The target is a GAD-like domain-containing protein from Oscillospiraceae.

Target sequence: MLFDRFEQDQEASRELCVQYNSILPPALLNAWQTYGFGSLLNGYLKMINPEEYQALLQESYVLSSTAVPIFVTAFADILTWEKGRYIRIVKYKDGVFEGVAAGFDFFWNDLADGVFDTAHFEIPIYEAAVKKWGQLQFDECFGYTPLLGLGGSRNADHLRKVKIKEHIDLITQAVGKVGA

Starting minibinder sequence: MKKKKKKKKLKNLKKLIKVVEKLAEKNGGRLSDAEVDQLLEQLKAIAKGVDDDSLDFVEELRKKINKYRKKK

This is the structural model for those sequences.
């Protein structure tokens, strides 16, 4: 089961859940209430507090005004709930954003079934990185060093553990907002 | 081939300088340990195998990055 090995980082306050009740899908808010914020998929996917990432998203993603950041991947990509309808992934390392799903109705099942593993999540590279560098803390990601935009190669040997927010900020200053 | 690779490394080093300056300005002239360590790792990786002509440039950037580190 997707949440059987959930690693909680922080509880989601009732006030926060009320604040997002008319904005986010009920299935996501139910997970916030039940499990809080934390890590899924053996540390690959982090269910995050949007309040902690919204300002960063504003500075780093051109469609941020209609987007709520809801997950962060092990590569510091941000999954967003956009326009009350879409899940997108903002791939900072690649400088692109992509559609993931139209709605949340199947999202938990699709995560559990590995639907996104090769298309959006690059799970094989993640698994290699964990084997080489160890598990991530909740605030850590694997960042390419050098950045792909600064001449780096897409290779697990070139990944390093770095802090998520600082890594996104570095990429944004180096290559600009995603979508620009 | 050597000249093309050298020019690309220098371009990327110059980009990193601009990034360091932008990050420092955004943060009031000081950078956290996480920011500095990440920038130093980026510098080390980009600068791998640079020739002597670029070595002074690399060392000046290393000093600049460390100068921005917040004191404990």
């Amino acid at each position: 089961m997707l949440f059987d090995r959930f690693e909680q980082d922080q509880e989601a306050s009732r006030e926060l859940c009320v604040q997002y009740n008319s904005i986010l899908p009920p299935a996501l808010l139910n997970a916030w209430q039940t499990y809080g914020f934390g890590s899924l998929l053996n540390g690959y996917l982090k269910m995050i507090n949007p309040e902690e990432y919204q300002a960063l998203l504003q500075e780093s993603y051109v469609l941020s005004s209609t987007a709520v950041p809801i997950f962060v991947t092990a590569f510091a990509d941000i999954l967003t709930w956009e326009k009350g309808r879409y899940i997108r992934i903002v791939k900072y390392k690649d400088g692109v954003f992509e559609g993931v799903a139209a709605g949340f109705d199947f999202f938990w099942n699709d995560l559990a079934d590995g639907v996104f593993d090769t298309a959006h999540f690059e799970i094989p590279i993640y698994e290699a990185a964990v084997k080489k560098w160890g598990q991530l803390q909740f605030d850590e990601c694997f960042g390419y060093t050098p950045l792909l935009g600064l001449g780096g190669s897409r290779n697990a040997d070139h990944l390093r553990k770095v802090k998520i927010k600082e890594h996104i900020d570095l990429i944004t200053q180096a290559v600009g907002k995603v979508g620009a | 081939m050597k000249k093309k690779k050298k020019k690309k490394k220098l371009k990327n080093l110059k980009k990193l300088i601009k990034v360091v300056e932008k990050l420092a300005e955004k943060n009031g002239g000081r950078l956290s340990d996480a920011e500095v360590d990440q920038l130093l790792e980026q510098l080390k990786a980009i600068a791998k195998g640079v020739d002597d002509d670029s070595l002074d440039f690399v060392e000046e950037l290393r000093k600049k990055i460390n100068k921005y580190r917040k004191k404990k």

Every structure and every effect on binding below is a computed prediction, presumably a sensible guess, and none has been measured.

## Charges at 19, 35 and 38

What happens when the starting binder, our first incumbent, takes V19D+E35Q+Q38R? The mutant is predicted to be very harmful. In the incumbent, V19 rests against the target's Q173 and A174, E35 lies against target E166, and Q38 fits among target V162, H167 and L170. The mutant cannot be placed reliably on the target, so its contacts are unknown. Putting charges into snug sites at 19 and 38 may be costly, but no single swap can be blamed.

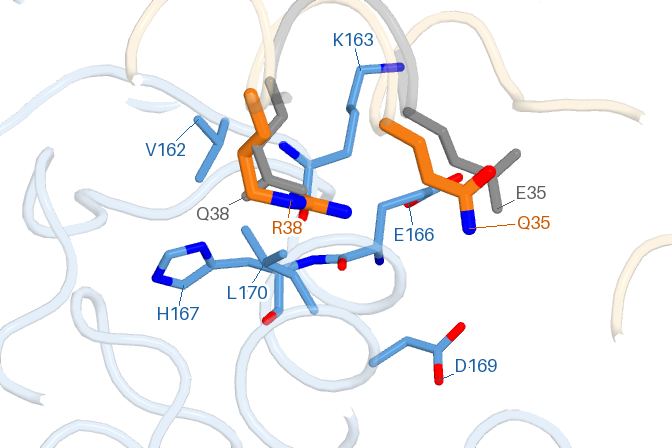
Q38R and E35Q are laid onto the earlier pose near target E166, H167, D169 and L170, with old side chains gray, new ones orange and target residues blue. Here and below, any dashes link polar atoms that lie close in one sampled model; a bond that most other predictions lack is treated as absent in the text.

## A histidine and two nonpolar side chains

Does K15H+E35L+Q38V suit the target? A large loss is predicted, again with no trustworthy placement. The incumbent's K15 leans on target L150, and its Q38 hydrogen-bonds to target H167 and the backbone of E166. Histidine has less reach than lysine, and a valine side chain cannot form hydrogen bonds. Either change could outweigh any relief from E35L, which removes a negative charge near the target's D169.

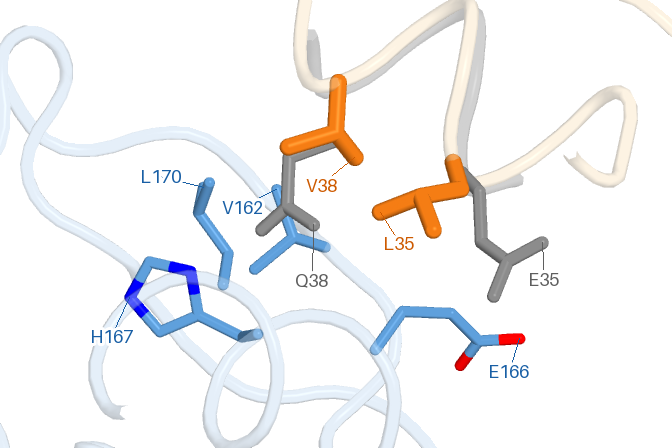
Q38V and E35L are shown with target V162, E166, H167 and L170.

## Resizing along the second helix

How does the binder fare with A34F+E41V+I46V? These swaps are expected to hurt. F34 lies against target K163 where alanine met E166, and V41 makes fuller contact with target T145 than glutamate did. V46 still meets target P146 and L150, though with one carbon fewer than isoleucine. All three positions stay engaged, so the contacts offer no clear reason for the loss.

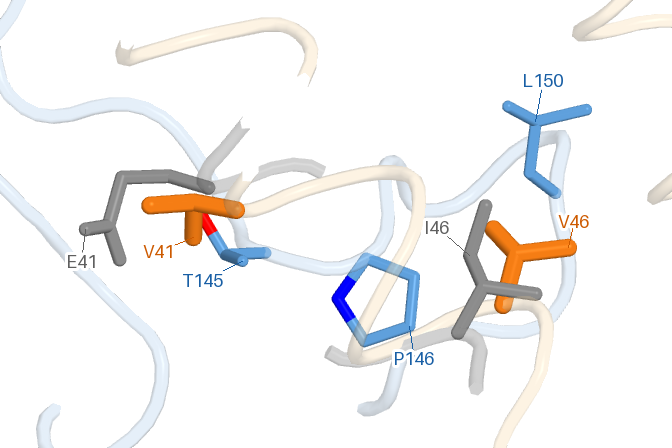
I46V and E41V appear beside target T145, P146 and L150.

## Proline, lysine and leucine

Can the interface accommodate K15P+E35K+Q42L? The prediction is a heavy loss, and the mutant finds no dependable position on the target. The incumbent's Q42 hydrogen-bonds to the backbone of target Y144 and L147, which a leucine side chain cannot do. Proline at 15 may also distort the first helix where it meets target L150. Lysine at 35 looks compatible with the acidic target residues nearby, but its own effect is hidden in this company.

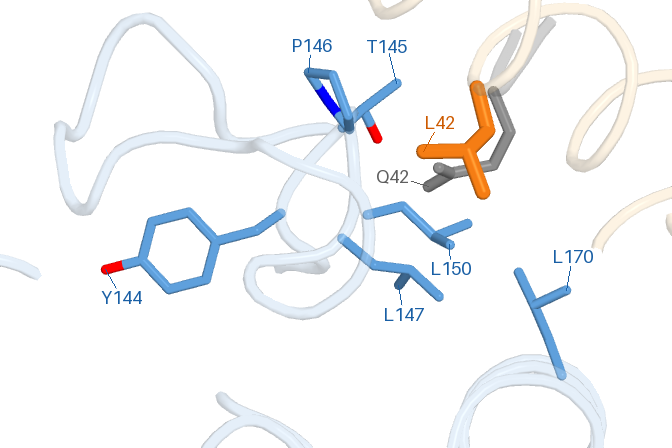
Q42L is laid onto the earlier pose, with target Y144, T145, P146, L147, L150 and L170.

## Positions 38, 41 and 45

What about Q38Y+E41P+A45L, all in the second helix? This mutant is expected to hurt badly. No reliable complex emerges, so any explanation rests on the incumbent. Tyrosine may be too bulky for the space Q38 occupies by target H167, and leucine may crowd target T145 and P146, where A45 sits. E41 only grazes T145, but a proline there could bend the helix that carries the binder's Q38 and Q42.

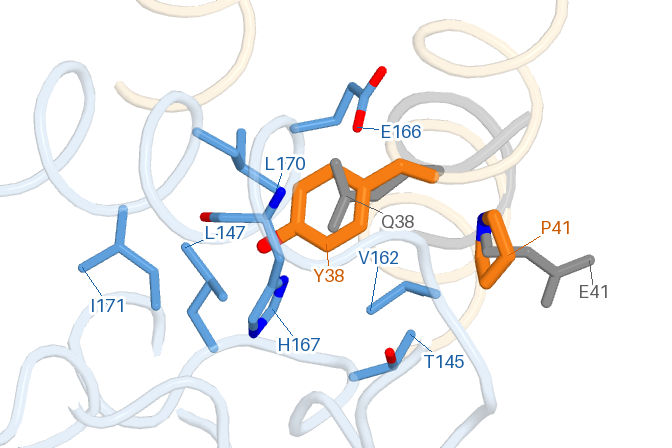
Q38Y and E41P are laid onto the earlier pose among target T145, V162, E166, H167 and L170.

## A threonine and two leucines

Where does V19T+E35L+E41L leave the design? It brings a predicted gain and becomes the incumbent. T19, close to valine in shape, keeps the contacts with target Q173 and A174. L35 still lies against target E166 but no longer holds a like charge near D169, while L41 brushes target T145, R160 and V162.

Nearby, the binder's Q38 moves its backbone hydrogen bond from target E166 to K163, and its L39 takes over contact with target L170 from Q38 and Q42. Reduced repulsion is a plausible reason for the gain, although the swaps are not tested separately. E35L also belongs to an earlier losing mutant, which shows how little a combined result says about one member.

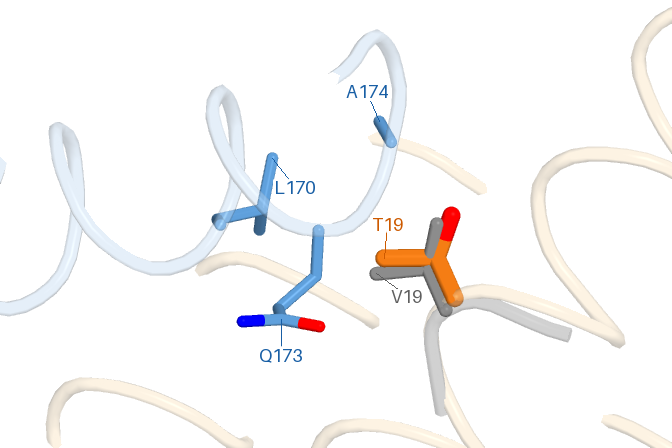
V19T is shown with target L170, Q173 and A174.

## Shorter polar side chains

With those swaps in place, what does K22N+L41T+Q42N do? It is predicted to be strongly harmful. N42 keeps the hydrogen bond to the backbone of target L147, but loses the one to Y144 and the close fit along T145, P146 and L147. N22 scarcely reaches target Q173, on which lysine rested, although T41 settles against T145. The binder's Q38 also loses its bond to target K163. Asparagine offers glutamine's amide on a shorter stem, so insufficient reach at 42 may be part of the problem.

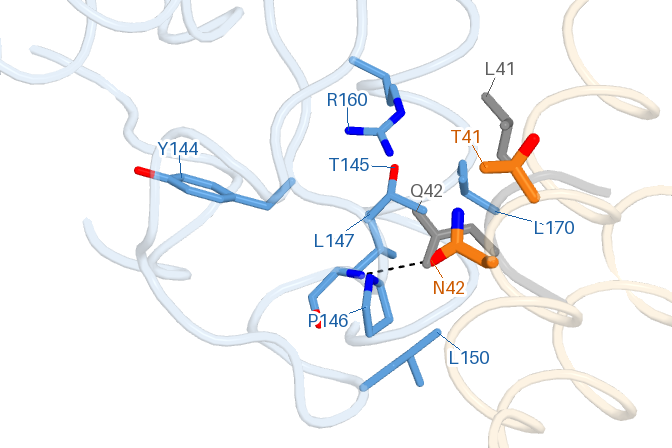
Q42N and L41T appear with target Y144, T145, P146, L147 and R160.

## Around the binder's loop

How does the target receive K26R+N27H+S32N? The mutant is predicted to be helpful, and all three swaps pass into the new incumbent. R26 preserves lysine's salt bridges to target E59 and D169 and also leans on Q173. H27 hydrogen-bonds to target D169 and N32 to target E166, where the old side chains made only glancing contact. Carboxylates readily accept hydrogen bonds, so this acidic patch probably rewards donors that can reach it, though the credit belongs to the set.

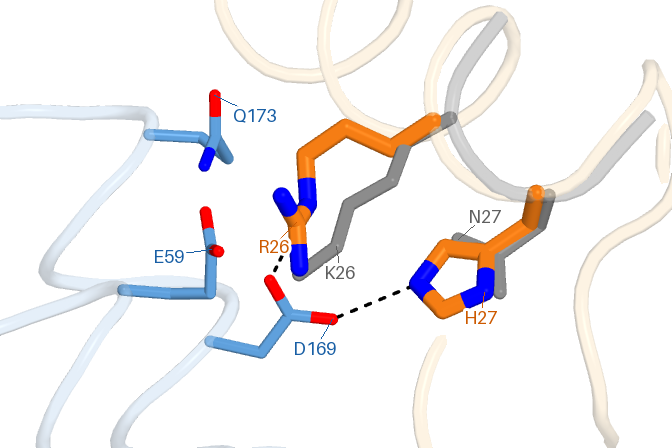
K26R and N27H are shown with target E59, D169 and Q173.

## Facing the target's loop

Is there a place for K15R+A45L+I46E? The result is a large predicted loss, and the binder shifts to a different pose. In the incumbent, I46 sits against the target's nonpolar P146 and L150, whereas E46 merely skims G151. R15 has no lasting contact to replace lysine's with target L150, and L45 keeps P146 but leaves T145. A charge facing a greasy surface, extra bulk at 45, or both could be displacing the binder.

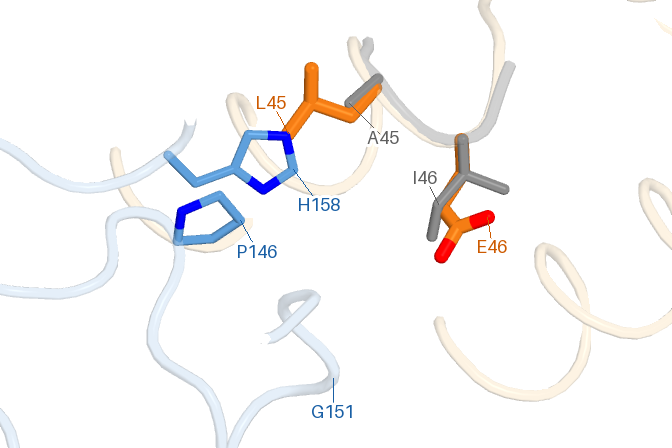
A45L and I46E are shown with the old binder laid onto the new pose, near target P146, G151 and H158.

## Two isoleucines and a histidine

What follows from T19I+Q38H+L41I? The combination is expected to hurt a great deal. I19 adds contact with target L150 and L170, and I41 rests on target T145. H38 retains glutamine's neighbors and the hydrogen bond to target H167, but lacks the one to the backbone of K163. That missing bond may matter, although the isoleucines could contribute too. Touching more of the target does not by itself improve a design.

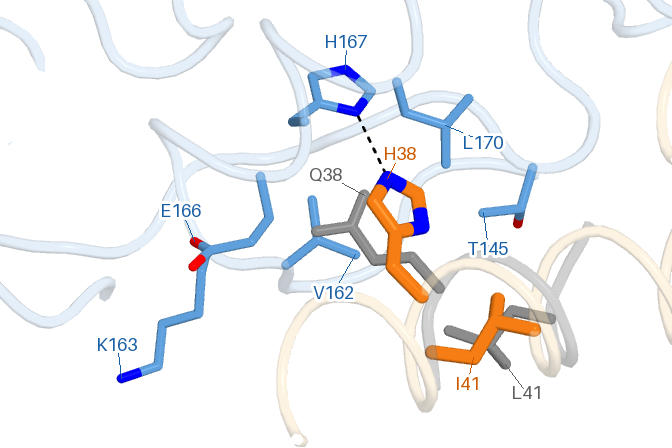
Q38H and L41I appear among target T145, V162, K163, H167 and L170.

## Serine, leucine and glutamate

Would H27S+A34L+Q38E help or hurt? It is predicted to be harmful. S27 gives up histidine's hydrogen bond to target D169, while L34 meets target K163 and E166 just as alanine does. E38 has glutamine's shape and still bonds to target H167, but its carboxylate has no hydrogen to donate to the K163 backbone. The binder's L23 also loses touch with target D169 and L170. Removing donors while adding negative charge beside an acidic helix is a likely cause.

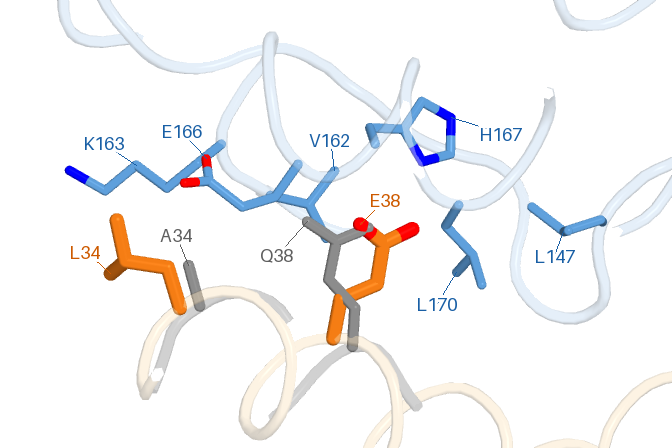
Q38E and A34L are shown with target V162, K163, E166, H167 and L170.

## New sizes at 15, 23 and 46

How does K15R+L23V+I46F compare with the incumbent? It comes out as a predicted loss. R15 stays on target L150 and adds a hydrogen bond to the backbone of G149, and F46 keeps isoleucine's partners, target P146 and L150. V23, however, reaches only target Q173, whereas leucine also covers D169 and L170. The thinner packing at 23 may outweigh the new bond, though an awkward fit of the ring at 46 cannot be excluded.

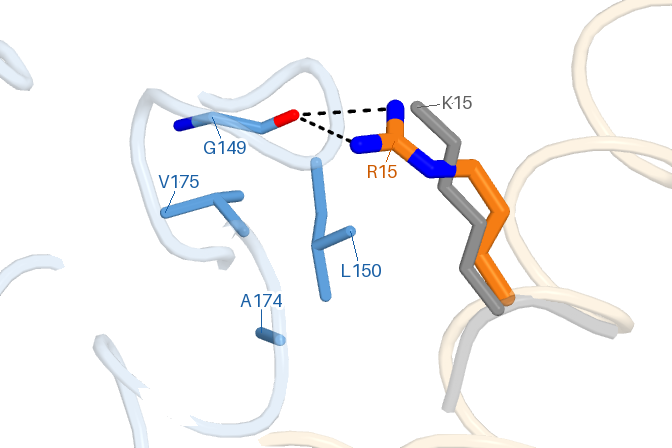
K15R appears beside target G149, L150, A174 and V175.

## Valine at 38

What does Q38V do on its own? This single swap is predicted to be very harmful. Valine still touches target V162 and L170, but the hydrogen bonds to H167 and the K163 backbone disappear, and the binder's L39 comes away from L170. New contacts, from binder K22 to the backbone of target Q173 and from binder Q42 to L170, do not compensate. Here the loss can be assigned to one position, and it suggests that this site needs glutamine's reach and hydrogen bonding as well as packing.

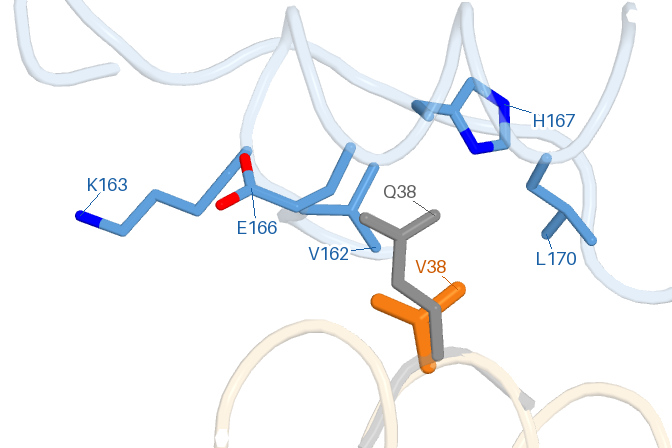
Q38V is shown with target V162, K163, E166, H167 and L170.

## A swap in the third helix

Does L55Q make a difference? It is expected to help, and it joins the incumbent. Neither leucine nor glutamine at 55 has a persistent contact with the target, so the interface does not explain the gain. An indirect effect on how the binder's own helices sit together is possible, but that is conjecture.

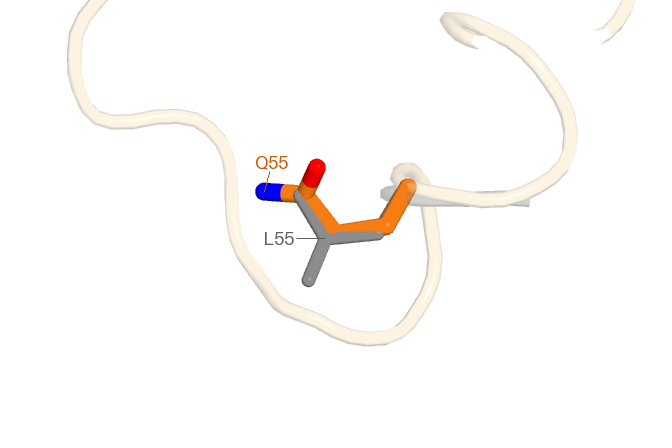
L55Q is shown with no target residue close enough to be drawn.

## Glutamine, lysine and glycine

What is the effect of K15Q+R26K+A45G? The mutant is predicted to be harmless but no improvement, so the incumbent stays. Q15 remains on target L150 and gains a hydrogen bond to the backbone of A174. K26 keeps the salt bridges to target E59 and D169 while losing contact with Q173, and G45 leaves target T145 and only grazes P146. Small gains and losses may cancel, or each swap may matter little.

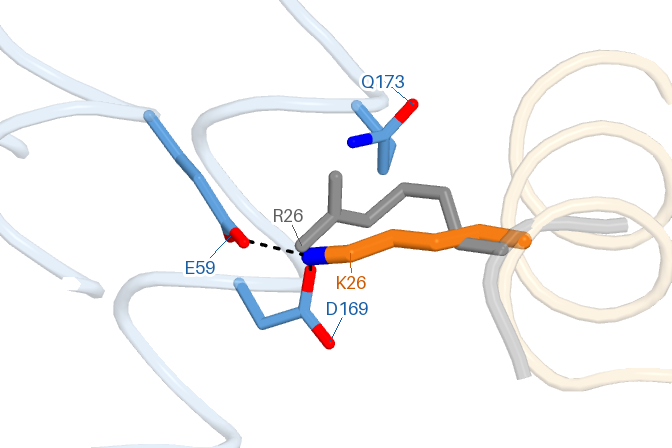
R26K appears with target E59, D169 and Q173.

## Near the amino terminus

How does the design respond to K2S? Essentially no change is predicted, and the swap is not kept. Binder position 2 makes no sustained contact with the target as either lysine or serine, which fits a neutral outcome.

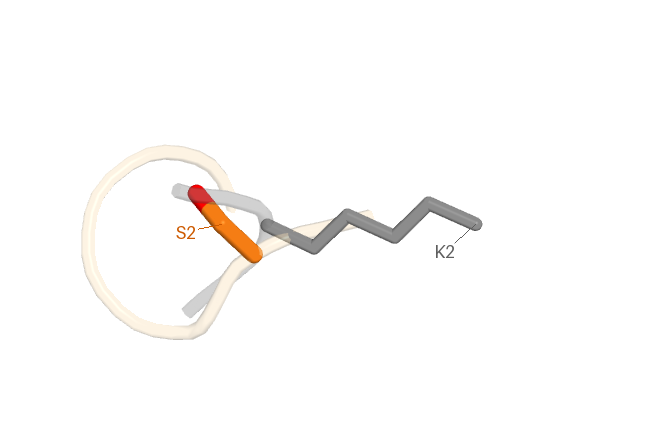
K2S is shown with no target residue near enough to be drawn.

## What the predictions favor

The best design carries V19T+K26R+N27H+S32N+E35L+E41L+L55Q. It is a large predicted gain over the start, and its interface is modelled with confidence.

Final sequence: MKKKKKKKKLKNLKKLIKTVEKLAERHGGRLNDALVDQLLLQLKAIAKGVDDDSQDFVEELRKKINKYRKKK

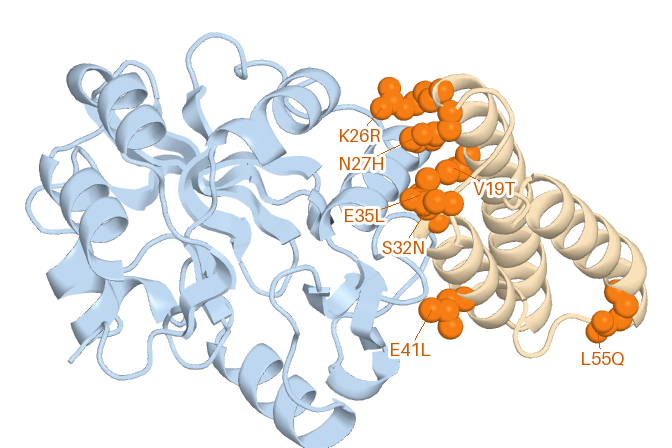
The whole final complex is shown with the target pale blue, the binder pale orange and the side chains that differ from the start as orange spheres.

The predictions favor glutamine at binder positions 38 and 42. Q38, which bonds to target H167 and the K163 backbone, has the firmest support: every mutant that replaces it loses, including valine alone. Q42 bonds to the backbone of target Y144 and L147, and both mutants that replace it lose heavily, though each carries other swaps.

Toward the target's acidic E59, E166 and D169, the favored binder offers a positive charge at 26, hydrogen-bond donors at 27 and 32, and uncharged leucine at 35. Its L23 and L39 cover target L170, and a compact, uncharged residue at 19 meets target Q173 and A174. Along the target loop, a small side chain at 45 and isoleucine at 46 rest on P146, while binder N12, K15 and I46 meet L150. Away from the interface, glutamine is preferred to leucine at 55 for reasons the contacts do not show.

On the less direct evidence of combined swaps, the predictions argue against negative charge at 19, 38 or 46, shorter side chains at 23 or 42, a bulky residue at 45, and proline within either contacting helix.